# Designing a nanobody against ClpS

The target is the ATP-dependent Clp protease adapter protein ClpS from Nitrosomonadales.

Target sequence: MIITMVTKYEDASLLQAERSKIKPPKLYKVLLFNDEFTTMDFVIKVLQTFFSMSHERATHLMLKIHHEGLAICGVYTKDIAETKIEQVSAFAKQHGHPLRCGLEET

Starting nanobody, numbered sequentially along the chain: EVQLVESGGGLVQAGGSLRLSCAASGSTGPRLMRRWYRQAPGKQRELVASIFEDGKTKYVDSVKGRFTISRDNAENTLYLQMNSLKPEDTAVYYCWDLVEGPINRAYWGQGTQVTVSS

All structures and outcomes here are computed, and none has been confirmed by experiment.

## Step 1: R105I and A106L

Is the binder weaker or stronger with R105I and A106L? Much weaker, by prediction. In CDR3, R105 forms a salt bridge with target E82, while A106 pairs its backbone with target L103 and rests against target E104. The variant has no reliable pose, and neither change can be blamed alone.

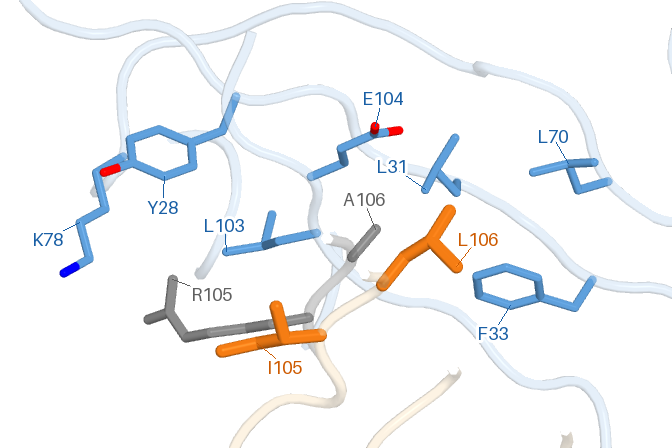
R105I and A106L near target K78, L103 and E104, with old side chains gray, new ones orange and target residues blue. Throughout, dashed lines are the polar contacts of just the one model drawn; the text goes by what most predictions agree on, which may be fewer bonds.

## Step 2: M33L

Is M33L likely to make the binder stickier toward the target? No, likely far less sticky. M33 in CDR1 lies against target L70, and with leucine the complex cannot be modelled confidently. Both residues are hydrophobic, so methionine's flexible, unbranched shape may be what matters.

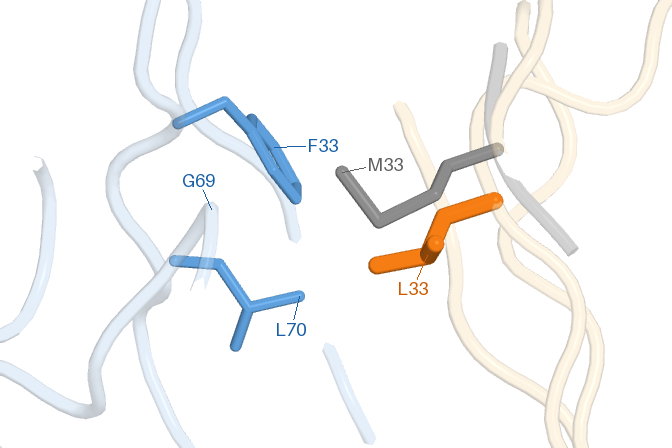
M33L near target F33 and L70.

## Step 3: N104Y

Would the binder bind better or worse after N104Y? Neither, it is predicted to be similar. N104 in CDR3 hydrogen-bonds to the backbone of target C101. Tyrosine trades that bond for packing against target R100 and keeps the backbone pairing with target L103, while binder I103 gains contact with target I85. The exchange seems even, and N104 stays.

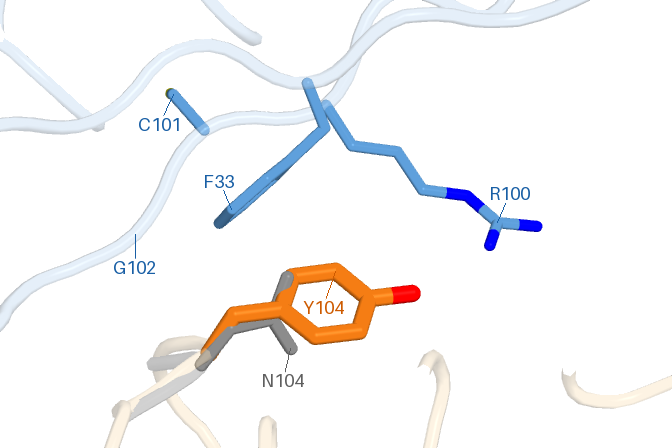
N104Y near target R100 and C101.

## Step 4: I103F

Weaker or stronger: the binder with I103F? Much stronger, the prediction says. I103 in CDR3 touches target E82 and L103. Phenylalanine also reaches I85 and E86 on the target's helix and adds a backbone hydrogen bond with target L103. This fuller fit between helix and strand may explain the gain in this design, which becomes the current lead.

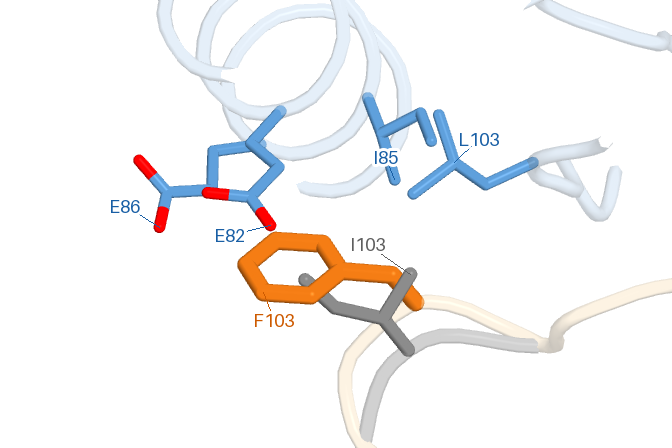
I103F near target E82, I85, E86 and L103.

## Step 5: R35S

Is R35S likely to make the binder stickier? No, likely less sticky. R35 in CDR1 hydrogen-bonds to the backbone of target E68 and lies along target L70. Serine, probably too short for either job, makes no lasting contact. Binder W96 picks up target F33, but the salt bridge that binder R105 makes with target E105 in the current lead is lost.

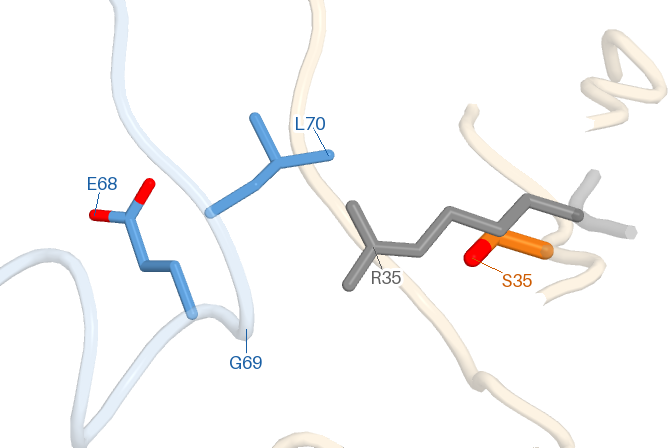
R35S near target E68 and L70.

## Step 6: F103S

Would the binder bind better or worse after F103S? Far worse, by prediction. Serine still touches target L103 but gives up phenylalanine's backbone bond to it and all contact with target E82, I85 and E86. The position seems to need a side chain long enough to reach the helix.

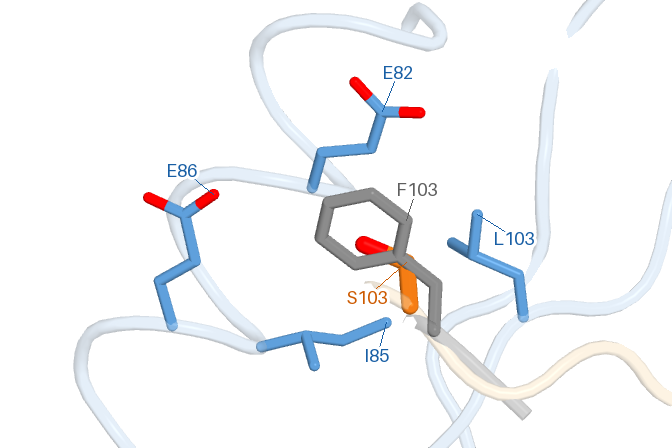
F103S near target E82, I85, E86 and L103.

## Step 7: A106K

Is the binder weaker or stronger with A106K? It is predicted to be much weaker. A106 touches target E104, so a positive charge might seem welcome, yet no dependable pose emerges. Alanine's backbone pairs with the target's strand at L103, and such a close approach may leave little room for lysine.

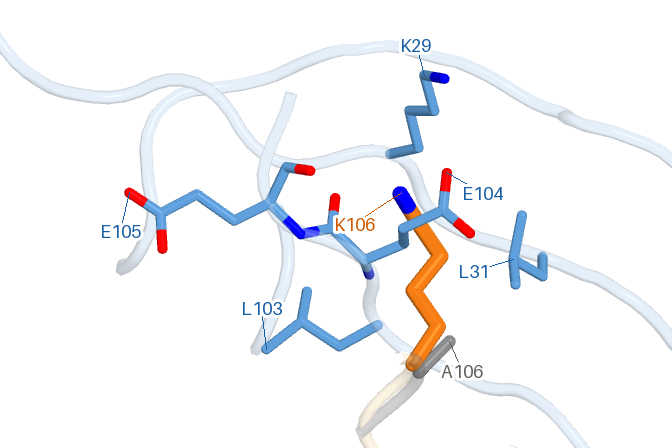
A106K, laid onto the earlier design's pose, near target L31, L103 and E104.

## Step 8: L98Y

Is L98Y likely to make the binder stickier? No, likely much less sticky. L98 in CDR3 sits against target F33. Tyrosine keeps that contact and hydrogen-bonds to the backbone of target C101, and binder W96 also reaches F33. However, binder F103 loses its backbone bond with target L103, suggesting that the bulky ring displaces the loop.

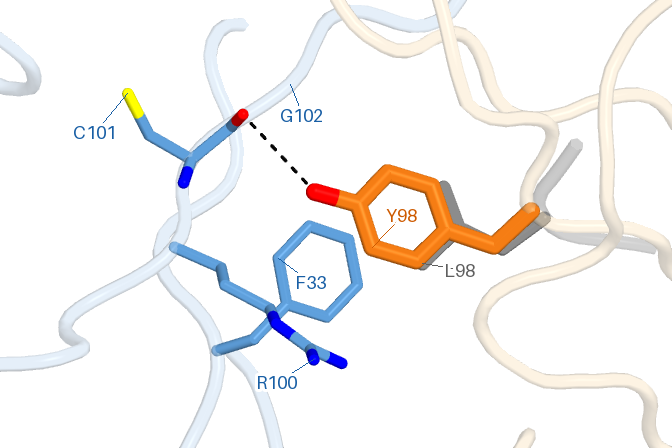
L98Y near target F33 and C101.

## Step 9: L98V

Would the binder bind better or worse after L98V? Far better, according to the model. Valine keeps leucine's contact with target F33, and binder L32 now touches that ring too. The smaller hydrophobic side chain plausibly lets CDR1 settle closer. This variant becomes the current lead.

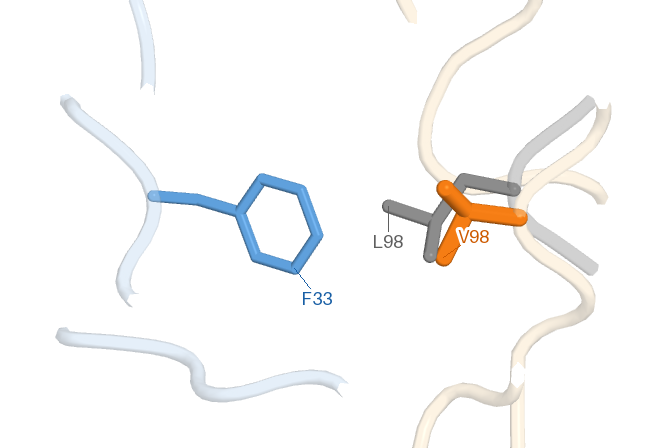
L98V near target F33.

## Step 10: R35P and F103L

Weaker or stronger: the binder with R35P and F103L? Much weaker, by prediction. Proline loses arginine's hold on target E68 and L70, while leucine keeps phenylalanine's contacts except target E86. The salt bridge from binder R105 to target E105 also goes. New contacts from binder M33, L47 and K58 to target L70, E68 and H66, respectively, do not compensate. Step 5 makes the loss of R35 a suspect, but the two effects cannot be separated.

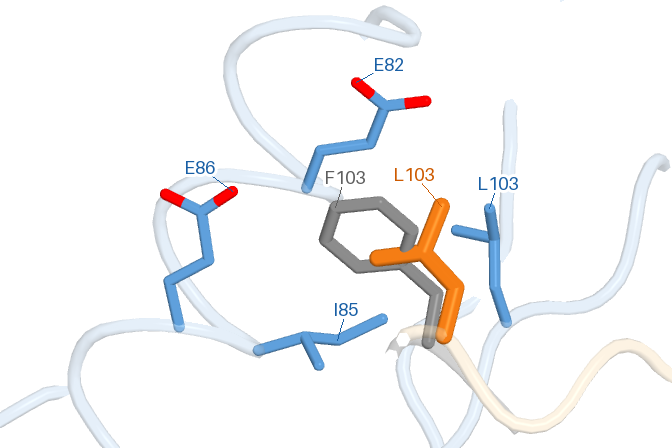
F103L near target E82, I85, E86 and L103.

## Step 11: L32F and F52I

Are L32F and F52I likely to make the binder stickier? Yes, likely stickier. In CDR1, phenylalanine touches target F33 and R100 just as leucine does, and its flat ring may suit these aromatic and positively charged neighbors better. Position 52 in CDR2 makes no persistent target contact before or after, though it could act indirectly. The credit belongs to the pair, and both enter the current lead.

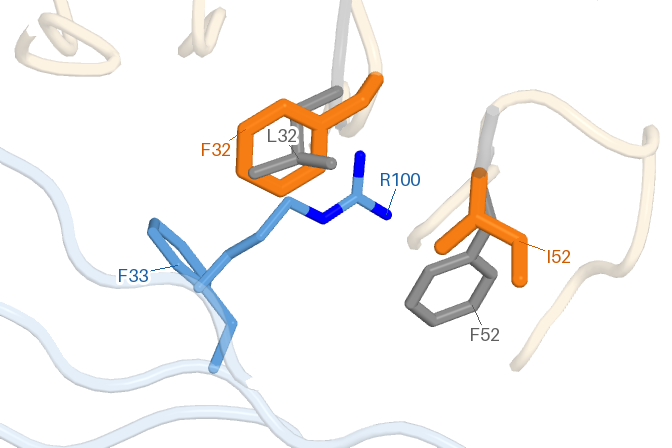
L32F and F52I, shown with target F33 and R100.

## Step 12: N104D

Would the binder bind better or worse after N104D? Worse, the model suggests. Aspartate keeps the backbone pairing with target L103 and gains a salt bridge with target R100. Unlike asparagine, its side chain cannot donate a hydrogen bond, and the link to target C101 disappears. Tyrosine loses that link without penalty, so the likelier cost is next door, where binder F103 loses both its packing and its backbone bond with target L103.

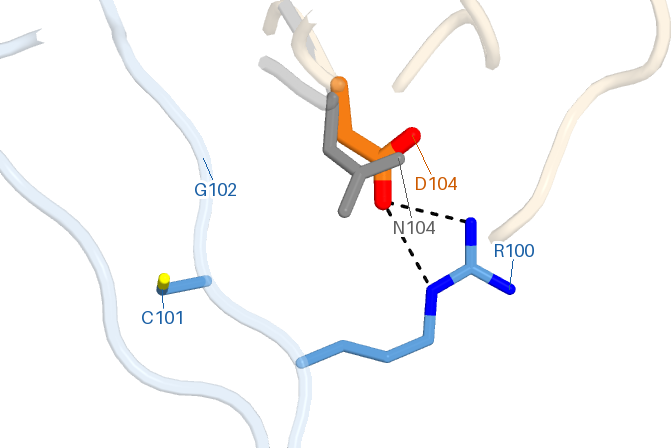
N104D near target R100 and C101.

## Step 13: A106R

Is the binder weaker or stronger with A106R? Much weaker, as modelled. Arginine keeps alanine's contacts, touches target L31 and forms a salt bridge with target E104, but comes near the like charge of target K29. Binder W96 loses its hydrogen bond to E104, binder W108 its packing on E104, and binder R35 its contact with target L70. As with lysine, a long side chain seems to disrupt a snug site.

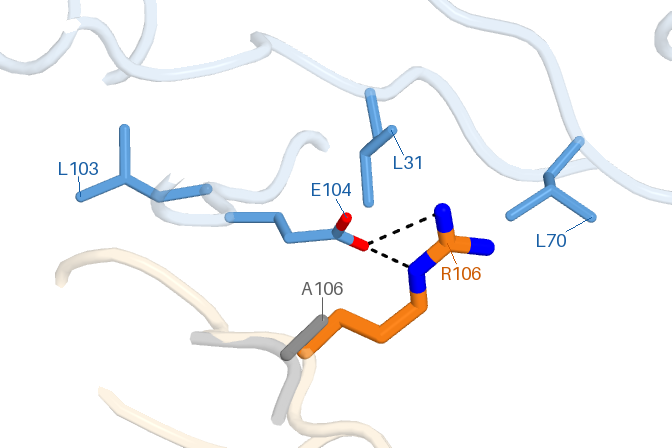
A106R near target L31, L103 and E104.

## Step 14: R35M

Is R35M likely to make the binder stickier? No, likely less sticky. Methionine preserves the packing against target L70, and binder W96 gains contact with target L31, but the hydrogen bond to the backbone of target E68 is gone. Serine and proline also lack that bond, which suggests that arginine's polar tip matters.

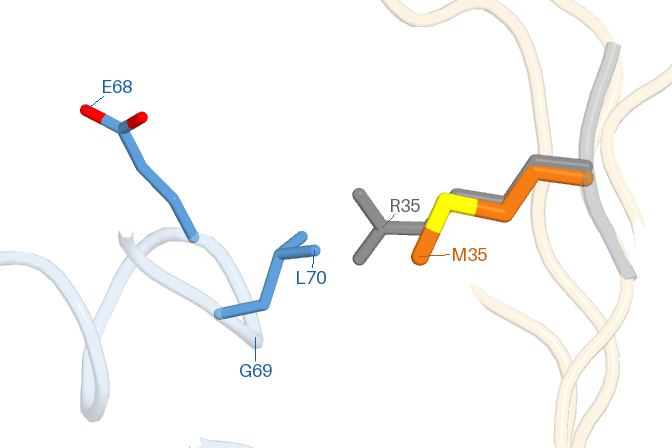
R35M near target E68 and L70.

## Step 15: F32Y

Would the binder bind better or worse after F32Y? Neither, it should be similar in the model. The ring still meets target F33 and R100, the added hydroxyl bonds to the backbone of target N34, and binder W96 touches target L31. The new bond may only repay the cost of taking the hydroxyl out of water. F32 stays.

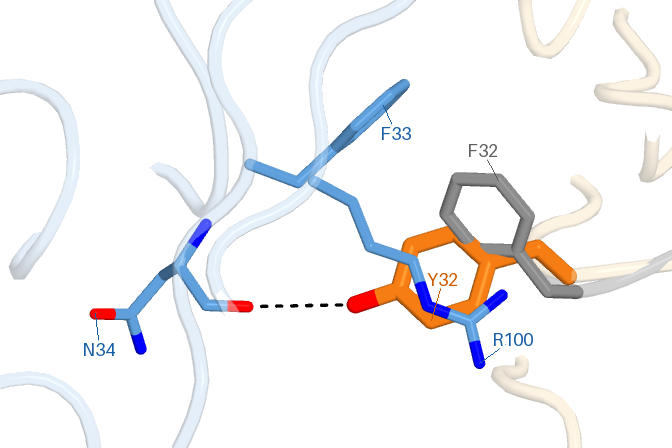
F32Y near target F33, N34 and R100.

## Step 16: F103M

Weaker or stronger: the binder with F103M? Neither, by prediction. Methionine reproduces phenylalanine's packing against target E82, I85, E86 and L103, along with the backbone bond. An aromatic ring appears unnecessary here, but the current lead keeps F103.

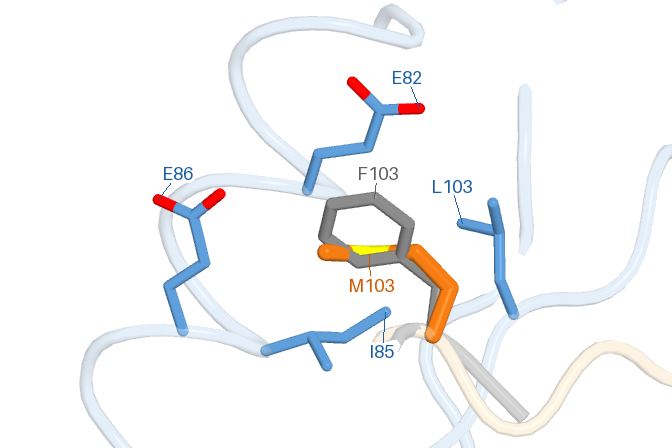
F103M near target E82, I85, E86 and L103.

## Step 17: F103I

Is F103I likely to make the binder stickier? No, likely unchanged, so F103 stays. Isoleucine touches target E82, I85 and L103 but lacks the E86 contact and the backbone bond. The contacts do not explain why reversing step 4 costs so little. The changes adopted since then may have made the binder less dependent on this position.

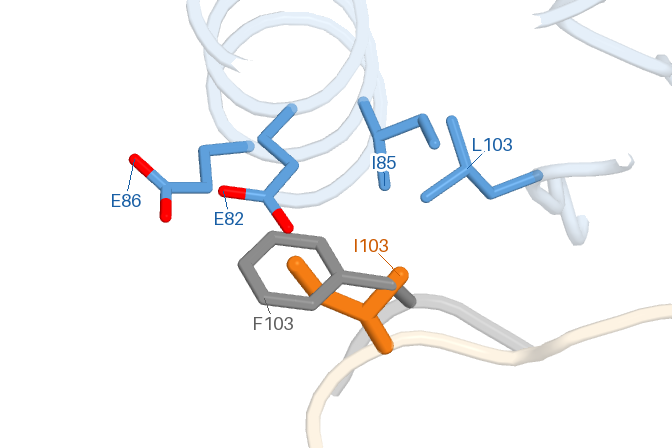
F103I near target E82, I85, E86 and L103.

## Step 18: F103Q

Would the binder bind better or worse after F103Q? Neither, it is expected to be similar. Glutamine keeps the backbone bond with target L103 and both touches and hydrogen-bonds to target E82. Packing against target I85, E86 and L103 is lost, as is binder R105's salt bridge with target E105. A polar hold on the helix may substitute for a hydrophobic one. The current lead stands.

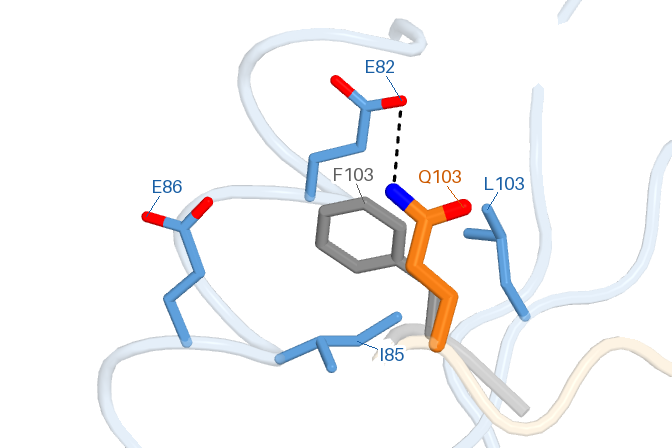
F103Q near target E82, I85, E86 and L103.

## What this target wants from a binder

The best design overall carries L32F, F52I, L98V and I103F, and is predicted to bind far better than the starting nanobody, with a confidently modelled interface.

Final sequence: EVQLVESGGGLVQAGGSLRLSCAASGSTGPRFMRRWYRQAPGKQRELVASIIEDGKTKYVDSVKGRFTISRDNAENTLYLQMNSLKPEDTAVYYCWDVVEGPFNRAYWGQGTQVTVSS

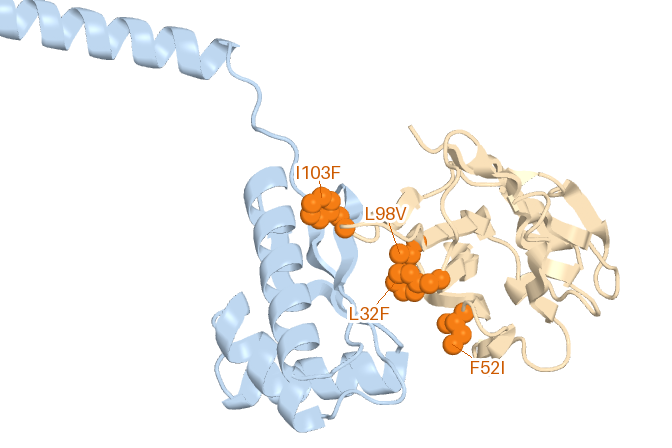
The final complex, with the target pale blue, the binder pale orange and the side chains that differ from the start as orange spheres.

The predictions favor a CDR3 that pairs with the target's strand at L103 through the backbones of binder residues 103, 104 and 106. Position 103 does best with a side chain that reaches the helix at target E82: phenylalanine, or in the final design methionine, isoleucine or glutamine. Position 104 accepts neutral asparagine or tyrosine. A small alanine at 106 appears to leave target E104 available to binder W96 and W108.

Around target F33, the predictions favor compact valine at binder position 98, methionine at 33 and a ring at 32, although that ring's benefit is seen only together with F52I. Binder R35 is preferred for combining packing on target L70 with a bond to the backbone of target E68. Salt bridges from binder E53, K56 and R105 to target R100, E36 and E105 complete the modelled interface, but none is tested alone.

The predictions argue against bulk at binder positions 98 and 106, leucine at 33, serine at 103, aspartate at 104 and replacing R35. On this surface, a new salt bridge or hydrogen bond does not seem worth having if it disturbs neighboring contacts.